Antibody swaps against a kiwifruit pectinesterase inhibitor

The target is a pectinesterase inhibitor domain-containing protein from Actinidia: MTIRATSEHTKLAISMASKITTNSETASQLASIVGDCKDSYIDALDNLKEMMNALPSRDVGIMNSMLSAAIMDFSDCDDEFSGLNSPLLEFDAKLTKMTSNGLALIKLWSFIVVEVHIGC

The starting antibody Fv, with each chain numbered sequentially and prefixed H: or L: (target residues take no prefix), is: VH: EVQLVESGAEVKKPGASVKVSCKASGYSFTKRPITWVRQAPGQGLEWMGWINAGDGETNYAQRLQGRVTMTTDTSTSTAYMELRSLRSDDTAVYYCARIRPIGYYPPSGYYSPWGQGTLVTVSS VL: DIQMTQSPSSLSASVGDRVTITCRASQSISRWLNWYQQKPGKAPKLLISAKNRLRSGVPSRFSGSGSGTDFTLTISSLQPDDFATYYCQQSFDEPSTFGQGTKLEIK

Predicted complex (target, then binder):
């Protein structure tokens, strides 16, 4: 899995969240929670972009911080649905796994040099 | 719904201590830090410190080192802030807030939601 | 510590006005600038994160811009509900710090 693939999947999650919040039949509580999830996904996209921007300088500290923040963004969405059925559950699970794999790869390569292994 | 609910207002004399509680609901309490921010009457926001609800790690504002202790009780999802050796200039509204990490160097982040605030009045 | 300086400290404006509040950091904070609104007797409320990310439920008349050291909050057409104090906060580095606030009052 690549960080670019993770960013594209996050865009799909944003699109799904947008469809849910703009549907006139969506209950107001659900629309409010999904709106917060959409905000979290936008934050995750920004964090993934900043991680990619840190590649040329090989700043492993920033790269770890940005990927960890993105994982937290996906987790925040799930936390708001505690006790409710989440229409975004499988998006959050997949995005978390993809981002965690990226974080593990960066940790593995920290002794050698951060290589470009997050290409398409 | 994510909520933080703080304990009630307190009136204290100089030299006393105060302990403010902050009960969290609607999210996984141990996954996010809790920060404390105070606001003296007519003044801006002053950061006091944070506590990581997961492992109990703390970081306190340098001006409050030695006088402040932050703790959590994970069984009740409650954070506590204790300020000792109170002075009249400690009169303020004390807010708790959840940190959502963003930025390059965690645990920096934005604060949402906030508790409703606890007025602590220190008067001789 | 990173110092955050807001200007103006206070501002009087009328309903319908375009309002601009600025925040300057003592060193670059990239995009990691947040804006809060606080009404009397209430806790601050997050309006905008990461310089320009409008929070859900916040009216679209609010917008943020800037980068590095200079940031701006804009209200395109002031409404009665917008009279409050506004704070910026950097979330780039620890300790996270706030501007001194900008009080927006009705003219």
């Amino acid at each position: 899995m690549t960080i670019r693939a993770t960013s594209e999947h996050t865009k799909l999650a944003i699109s799904m969240a947008s469809k849910i919040t703009t549907n006139s039949e969506t209950a107001s509580q659900l629309a409010s929670i999904v709106g917060d999830c959409k905000d979290s996904y936008i934050d995750a996209l920004d964090n993934l972009k900043e991680m990619m921007n840190a590649l040329p300088s090989r700043d492993v500290g920033i790269m770890n911080s940005m990927l960890s923040a993105a994982i937290m963004d996906f987790s925040d969405c799930d936390d708001e649905f505690s006790g409710l059925n989440s229409p975004l559950l499988e998006f959050d699970a997949k995005l978390t796994k993809m981002t965690s794999n990226g974080l593990a790869l960066i940790k593995l390569w920290s002794f050698i040099v951060v290589e470009v292994h997050i290409g398409c | 719904e994510v909520q933080l609910v703080e304990s009630g207002a307190e009136v204290k004399k100089p030299g006393a201590s105060v302990k403010v509680s902050c009960k969290a609901s609607g999210y996984s309490f141990t996954k996010r830090p809790i920060t404390w921010v105070r606001q003296a009457p007519g003044q801006g926001l002053e950061w006091m410190g944070w506590i990581n609800a997961g492992d109990g790690e703390t970081n306190y504002a340098q001006r409050l080192q030695g006088r402040v202790t932050m703790t959590t009780d994970t069984s009740t999802s409650t954070a506590y802030m204790e300020l000792r050796s109170l002075r009249s200039d400690d009169t303020a509204v004390y807010y708790c807030a959840r940190i959502r990490p963003i930025g390059y160097y965690p645990p920096s982040g934005y604060y949402s939601p906030w508790g409703q605030g606890t007025l602590v009045t220190v008067s001789s | 510590d990173i110092q955050m300086t807001q200007s103006p400290s206070s501002l009087s404006a009328s309903v319908g006005d375009r309002v601009t509040i600025t925040c300057r950091a003592s060193q670059s904070i990239s995009r990691w600038l947040n804006w809060y609104q606080q009404k009397p007797g209430k806790a601050p409320k997050l309006l905008i994160s990461a310089k320009n990310r409008l929070r859900s439920g916040v009216p679209s008349r609010f917008s943020g811009s800037g980068s590095g050291t200079d940031f701006t909050l804009t209200i395109s057409s002031l409404q009665p509900d917008d009279f409050a104090t506004y704070y910026c906060q950097q979330s780039f580095d620890e300790p996270s710090t706030f501007g001194q606030g900008t009080k927006l009052e009705i003219k």

All structures and binding effects here are model predictions, and experiments might show something different.

What happens when H:tyrosine 27 goes to leucine, H:arginine 32 to glutamine, H:tyrosine 104 to arginine and H:tyrosine 105 to leucine? The mutant is predicted to bind worse than the starting template, and its pose is uncertain. In the template, H:Arg32 in CDR-H1 forms a salt bridge with Asp76, H:Tyr27 grazes Asp79, and the CDR-H3 tyrosines lie against Ile62. No single swap can be blamed.

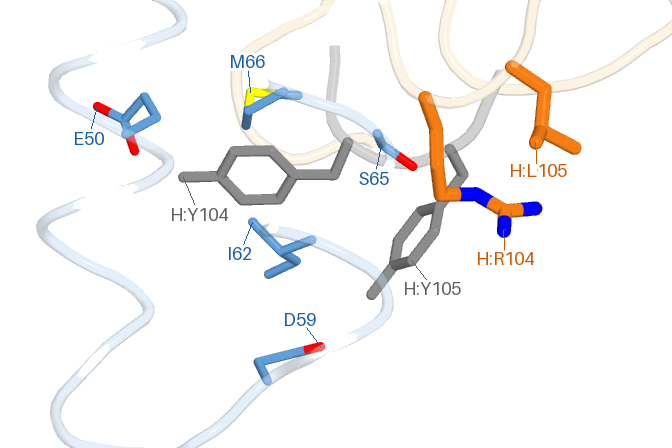
H:tyrosine 104 to arginine and H:tyrosine 105 to leucine near Ile62 and Met66, with old side chains gray, new ones orange and target residues blue. Only one of the repeated predictions is pictured each time, with dashes for its possible hydrogen bonds; the text follows the consensus of the predictions, so the two can differ.

How does H:tyrosine 104 to arginine fare alongside H:proline 101 to asparagine, both in CDR-H3? This pair comes out ahead in the prediction and becomes the template. H:Arg104 gives up the tyrosine's packing on Ile62 and Met66 and only brushes Met66, while position 101 makes no lasting contact before or after. The contacts do not explain the gain, though added positive charge may suit this acidic target.

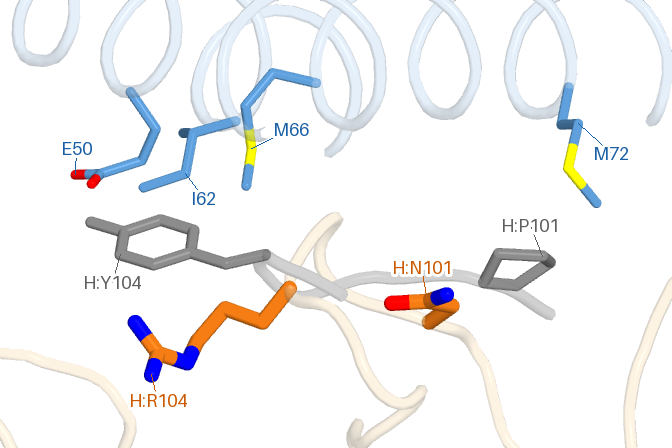
H:tyrosine 104 to arginine and H:proline 101 to asparagine, with Glu50, Ile62, Met66 and Met72.

What does L:tryptophan 32 to tyrosine do in CDR-L1? It is expected to reduce affinity sharply. The tryptophan rests against Glu50, and with tyrosine the complex cannot be placed reliably. The broader indole ring probably supplies packing that the smaller ring cannot.

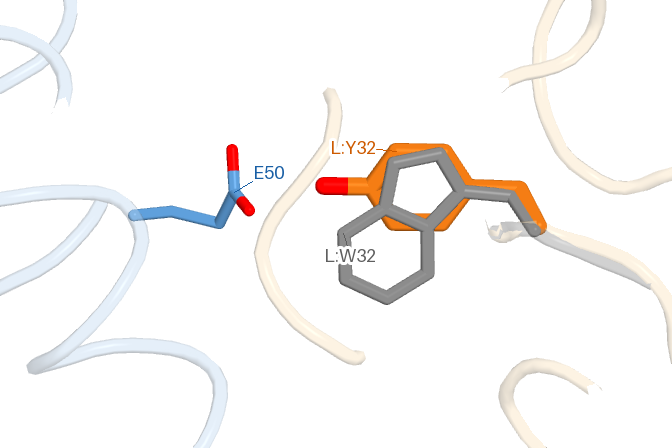
L:tryptophan 32 to tyrosine beside Glu50, overlaid on the template's pose.

What follows from H:glycine 103 to aspartate with L:serine 56 to tyrosine? The prediction puts this mutant behind. L:Tyr56 in CDR-L2 keeps the packing on Gly35 and the backbone hydrogen bond to Asp39, and also reaches Thr21. H:Gly103 in CDR-H3 lies lightly against Asn47, Ser65, Met66 and Ala69, but aspartate skims only Ser65. An acid may be unwelcome near this acidic surface, though either swap could be responsible.

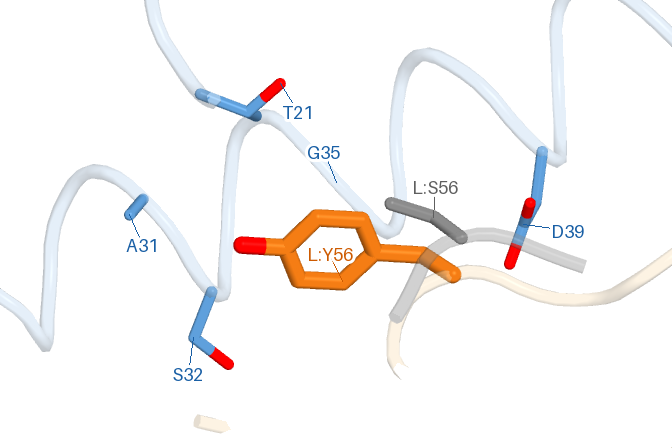
L:serine 56 to tyrosine among Thr21, Gly35 and Asp39.

How does L:arginine 53 to histidine in CDR-L2 compare? It is predicted to stabilize the complex, and it joins the template. The arginine pairs with Asp46 but also brings its charge close to Lys49. Histidine keeps the packing on Ile42 and hydrogen-bonds to Asp46, while L:Trp32 gains packing on Asp46. A shorter, mostly neutral side chain seems to keep the useful contacts without the repulsion.

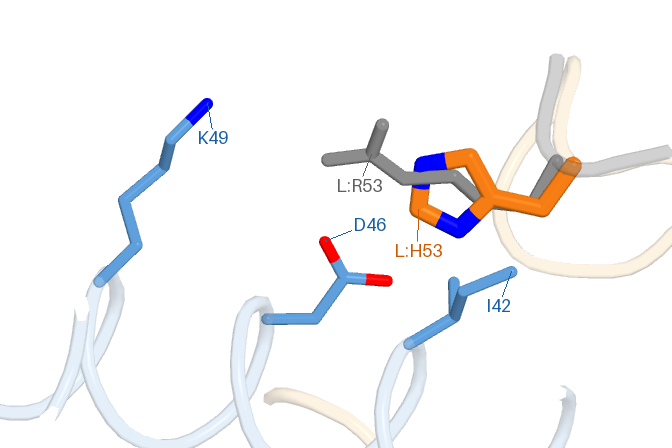
L:arginine 53 to histidine, with Ile42, Asp46 and Lys49.

What is the effect of L:serine 56 to isoleucine? The mutant is predicted to bind worse. In the current template, serine hydrogen-bonds to Asp39 and the backbone of Gly35. Isoleucine has no polar group to offer, and in an altered pose it sits against Thr21 and Ala31. That packing apparently fails to repay the lost hydrogen bonds.

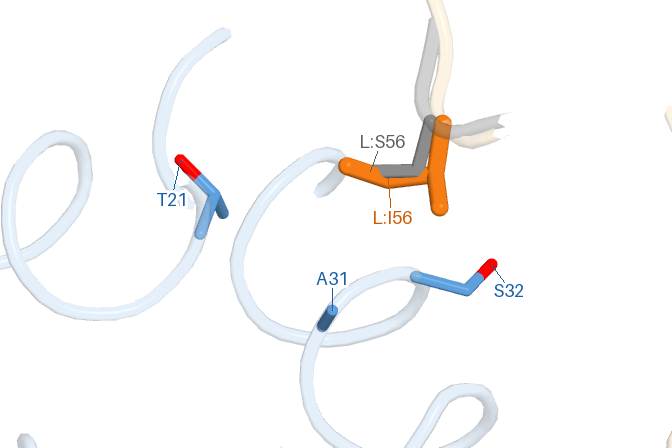
L:serine 56 to isoleucine near Thr21, Ala31 and Ser32, with the old binder overlaid on the new pose.

What about H:tyrosine 110 to lysine in CDR-H3? It comes out far behind in the prediction. Tyrosine both packs against Asp43 and hydrogen-bonds to it. Lysine forms a salt bridge there instead, and H:Arg98 gains one with Glu80, but H:Arg100 loses its bridges to Asp43 and Asp73. The tyrosine may help hold that arginine in place, so a new charge pair need not be a net gain.

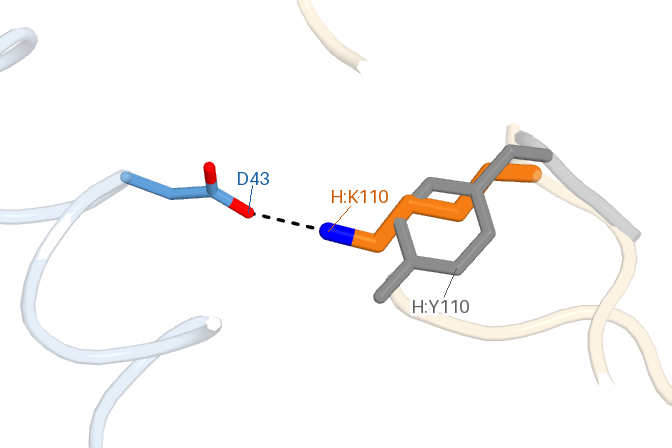
H:tyrosine 110 to lysine at Asp43, with the old binder overlaid on the new pose.

What results from combining H:tyrosine 27 to arginine, L:arginine 31 to lysine, L:arginine 55 to histidine and L:serine 56 to asparagine? The set is expected to enhance affinity, and all four swaps enter the template. H:Arg27 turns a glancing contact with Asp79 into a salt bridge. In CDR-L1, L:Lys31 pairs with Asp46, whereas the arginine sat near the like charge of Lys49.

In CDR-L2, L:His55 gives up salt bridges to Asp39 and Asp43 but still packs on Asp39. L:Asn56 hydrogen-bonds to Asp36 and the Ser32 backbone, and L:His53 moves its hydrogen bond from Asp46 to Asp39. Better-placed charges and polar groups plausibly account for the gain, but the credit belongs to the group.

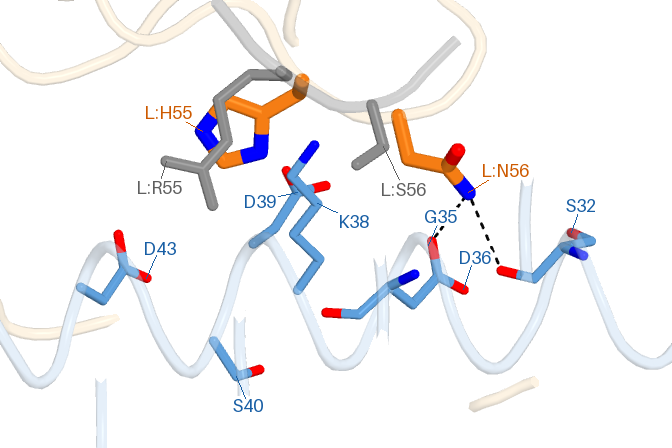
L:serine 56 to asparagine and L:arginine 55 to histidine, with Ser32, Gly35, Asp36, Asp39 and Asp43.

Where does H:tyrosine 110 to methionine lead? It is predicted to destabilize the complex severely. Methionine keeps no stable contact with Asp43 or any other target residue, H:Arg100 again loses its bridge to Asp43, and H:Arg32 loses Asp73. As with lysine, a flexible chain seems a poor substitute for a rigid ring bearing a hydroxyl.

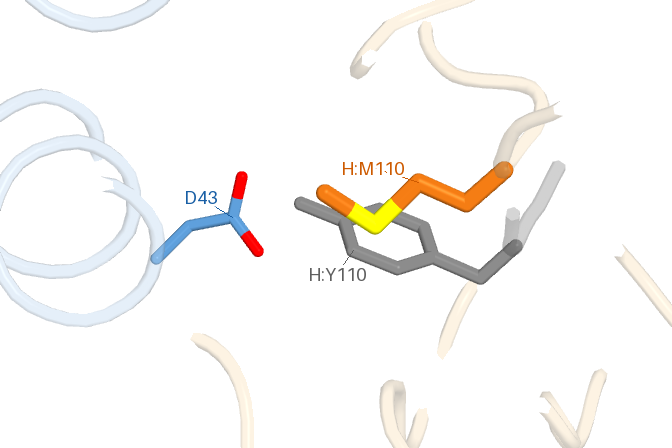
H:tyrosine 110 to methionine beside Asp43.

How does a mutant do with H:arginine 32 to tyrosine, H:arginine 100 to methionine, H:isoleucine 102 to leucine and L:histidine 55 to tyrosine? It is predicted to bind much worse, and no dependable pose emerges. The template's arginines together bridge Asp43, Asp73 and Asp76, and H:Arg100 also hydrogen-bonds to Ser40. Removing both charges is a likely cause, although the other swaps could disturb packing on Asp43 and Asp39.

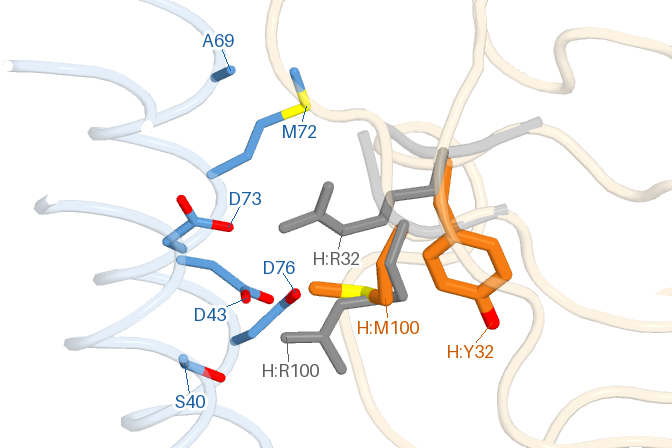
H:arginine 100 to methionine and H:arginine 32 to tyrosine near Asp43, Asp73 and Asp76, overlaid on the template's pose.

What if H:isoleucine 102 goes to glycine and L:histidine 55 returns to arginine? Affinity is expected to fall. L:Arg55 regains its salt bridges to Asp39 and Asp43, but glycine loses the isoleucine's packing on Asp43. H:Arg100 also lets go of Asp43, and H:Gly103 loses its backbone hydrogen bond to Asn47. A looser CDR-H3 may outweigh the restored charge pairs.

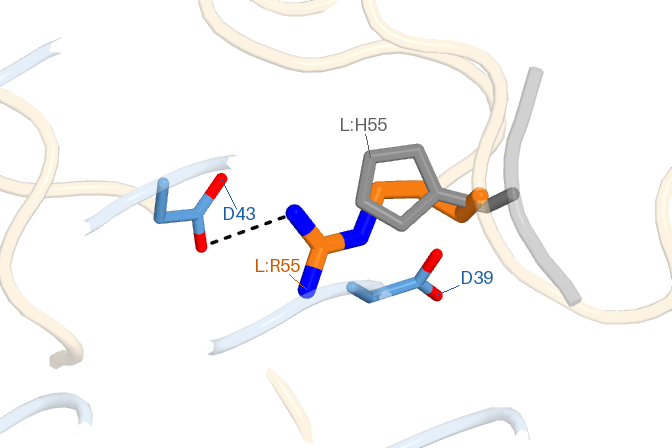
L:histidine 55 to arginine, with Asp39 and Asp43.

What comes of H:arginine 27 to serine, H:arginine 32 to lysine, H:glycine 103 to serine and H:tyrosine 105 to proline? The prediction leaves this mutant far behind. H:Ser27 cannot keep the Asp79 salt bridge, though H:Lys32 pairs with Asp76 and Asp79. Position 103 loses its bond to Asn47, and proline retains only Ser65 from the tyrosine's packing on Gly61, Ile62 and Ser65. H:Arg100 loses Asp43 too, suggesting a disturbed CDR-H3.

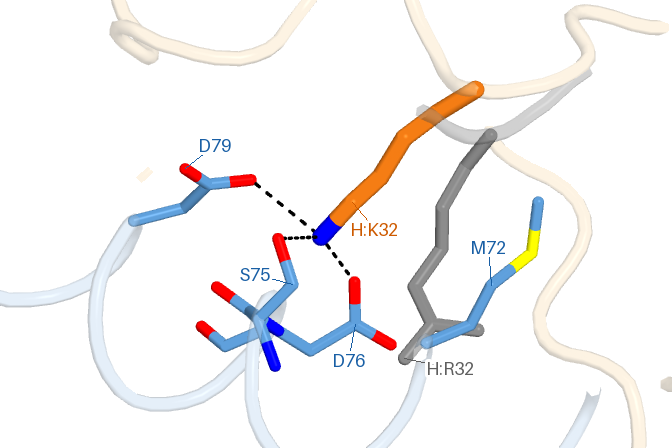
H:arginine 32 to lysine near Ser75, Asp76 and Asp79, with the old binder overlaid on the new pose.

How does the complex respond to H:arginine 100 to threonine, H:arginine 104 to methionine, H:tyrosine 105 to valine and L:asparagine 56 to tryptophan? The swaps are predicted to destabilize it greatly, leaving its pose unresolved. They remove the charge facing Asp43 and Asp76, the ring on Ile62, the amide bonded to Asp36 and an arginine that only grazes Met66. Several of these losses could contribute.

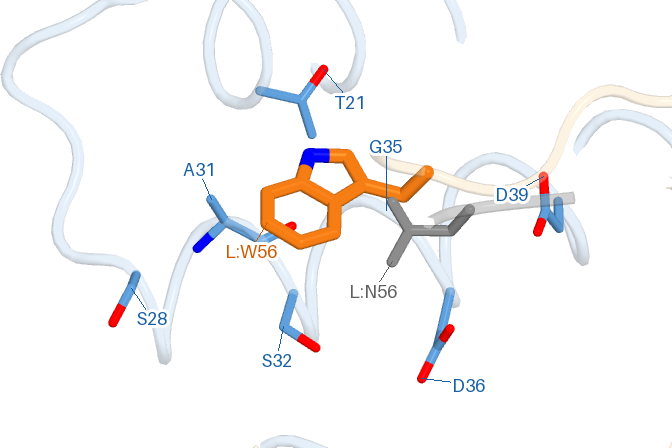
L:asparagine 56 to tryptophan among Ser32, Gly35, Asp36 and Asp39.

What happens with H:serine 28 to glycine, H:glycine 103 to leucine, H:arginine 104 to glutamine and H:tyrosine 110 to isoleucine? A large drop in affinity is expected, with no trustworthy pose. H:Ser28 in CDR-H1 and H:Arg104 make only faint contacts in the template, but leucine adds bulk where the backbone meets Asn47. Losing the tyrosine at Asp43 could be enough, given the earlier single swaps there.

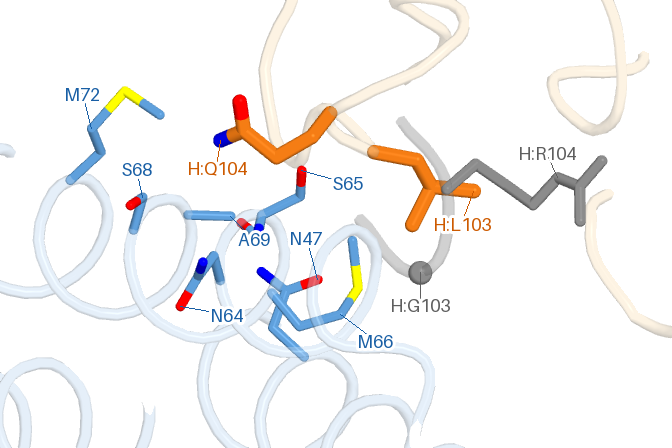
H:glycine 103 to leucine and H:arginine 104 to glutamine near Asn47, Ser65 and Met66, overlaid on the template's pose.

What does H:arginine 32 to serine do by itself? It comes out about level in the prediction, and the template stays. Serine loses the salt bridges to Asp73 and Asp76 and hardly reaches Met72. However, H:Arg98 now pairs with Asp76 and H:Pro106 packs against Met66, which may compensate. Losing this arginine therefore need not explain the earlier setbacks that included it.

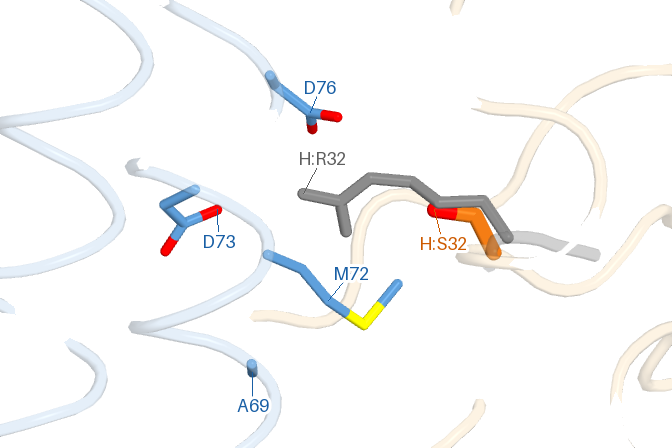
H:arginine 32 to serine, with Met72, Asp73 and Asp76.

What is the result of H:arginine 98 to tyrosine, H:isoleucine 102 to arginine, L:lysine 31 to arginine and L:histidine 55 to lysine? The mutant is predicted to bind far worse. H:Arg102 bridges Asp43 and Asp46, and L:Lys55 also pairs with Asp43. Meanwhile L:Arg31 loses Asp46, position 98 in CDR-H3 loses its slight contact with Asp76, H:Gly103 loses Asn47 and H:Tyr105 leaves Ser65. Crowding positive charges around Asp43 may unsettle the loop.

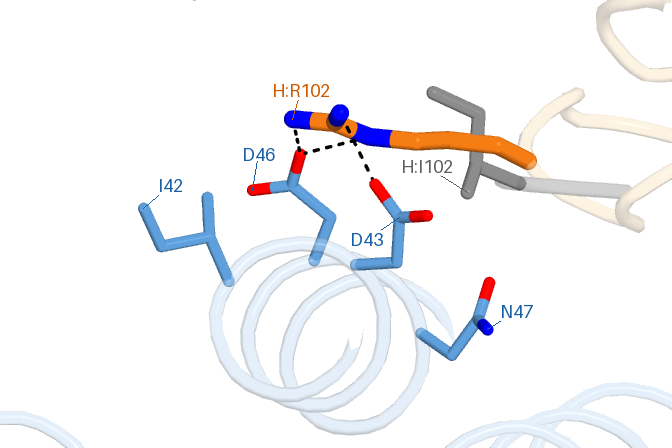
H:isoleucine 102 to arginine, with Ile42, Asp43, Asp46 and Asn47.

The best design carries H:Arg27, H:Asn101, H:Arg104, L:Lys31, L:His53, L:His55 and L:Asn56. It comes out far ahead of the start in the prediction and has a confidently modelled interface: VH: EVQLVESGAEVKKPGASVKVSCKASGRSFTKRPITWVRQAPGQGLEWMGWINAGDGETNYAQRLQGRVTMTTDTSTSTAYMELRSLRSDDTAVYYCARIRNIGRYPPSGYYSPWGQGTLVTVSS VL: DIQMTQSPSSLSASVGDRVTITCRASQSISKWLNWYQQKPGKAPKLLISAKNHLHNGVPSRFSGSGSGTDFTLTISSLQPDDFATYYCQQSFDEPSTFGQGTKLEIK

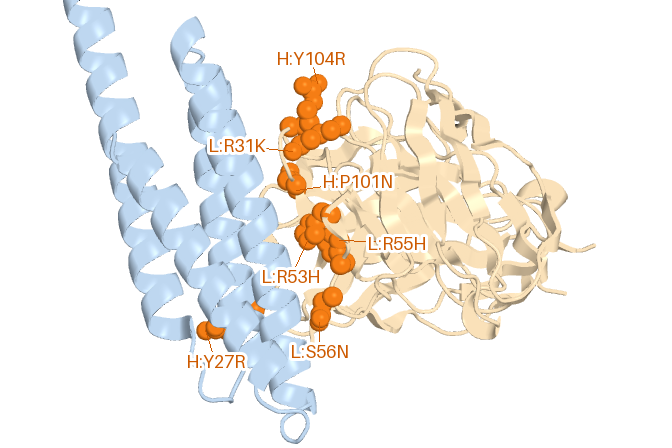
The whole final complex, with the target pale blue, the binder pale orange and the changed side chains as orange spheres.

Against this acidic, helical surface, the predictions favor well-placed positive charges: H:Arg100 at Asp43 and Asp76, H:Arg27 at Asp79 and L:Lys31 at Asp46, though none is tested alone. H:Arg32 also makes salt bridges but appears replaceable. Single swaps most clearly support tyrosine at H:110, for packing and hydrogen bonding at Asp43, and tryptophan at L:32, against Glu50.

In CDR-L2 they favor modest polar side chains, with histidine at L:53 and, on evidence from combined swaps, histidine at L:55 and asparagine at L:56. Combined swaps also suggest keeping isoleucine at H:102, glycine at H:103 and tyrosine at H:105. They argue against positive charge close to Lys49, hydrophobic bulk at L:56, and new salt bridges to Asp43 that come at the expense of existing CDR-H3 contacts.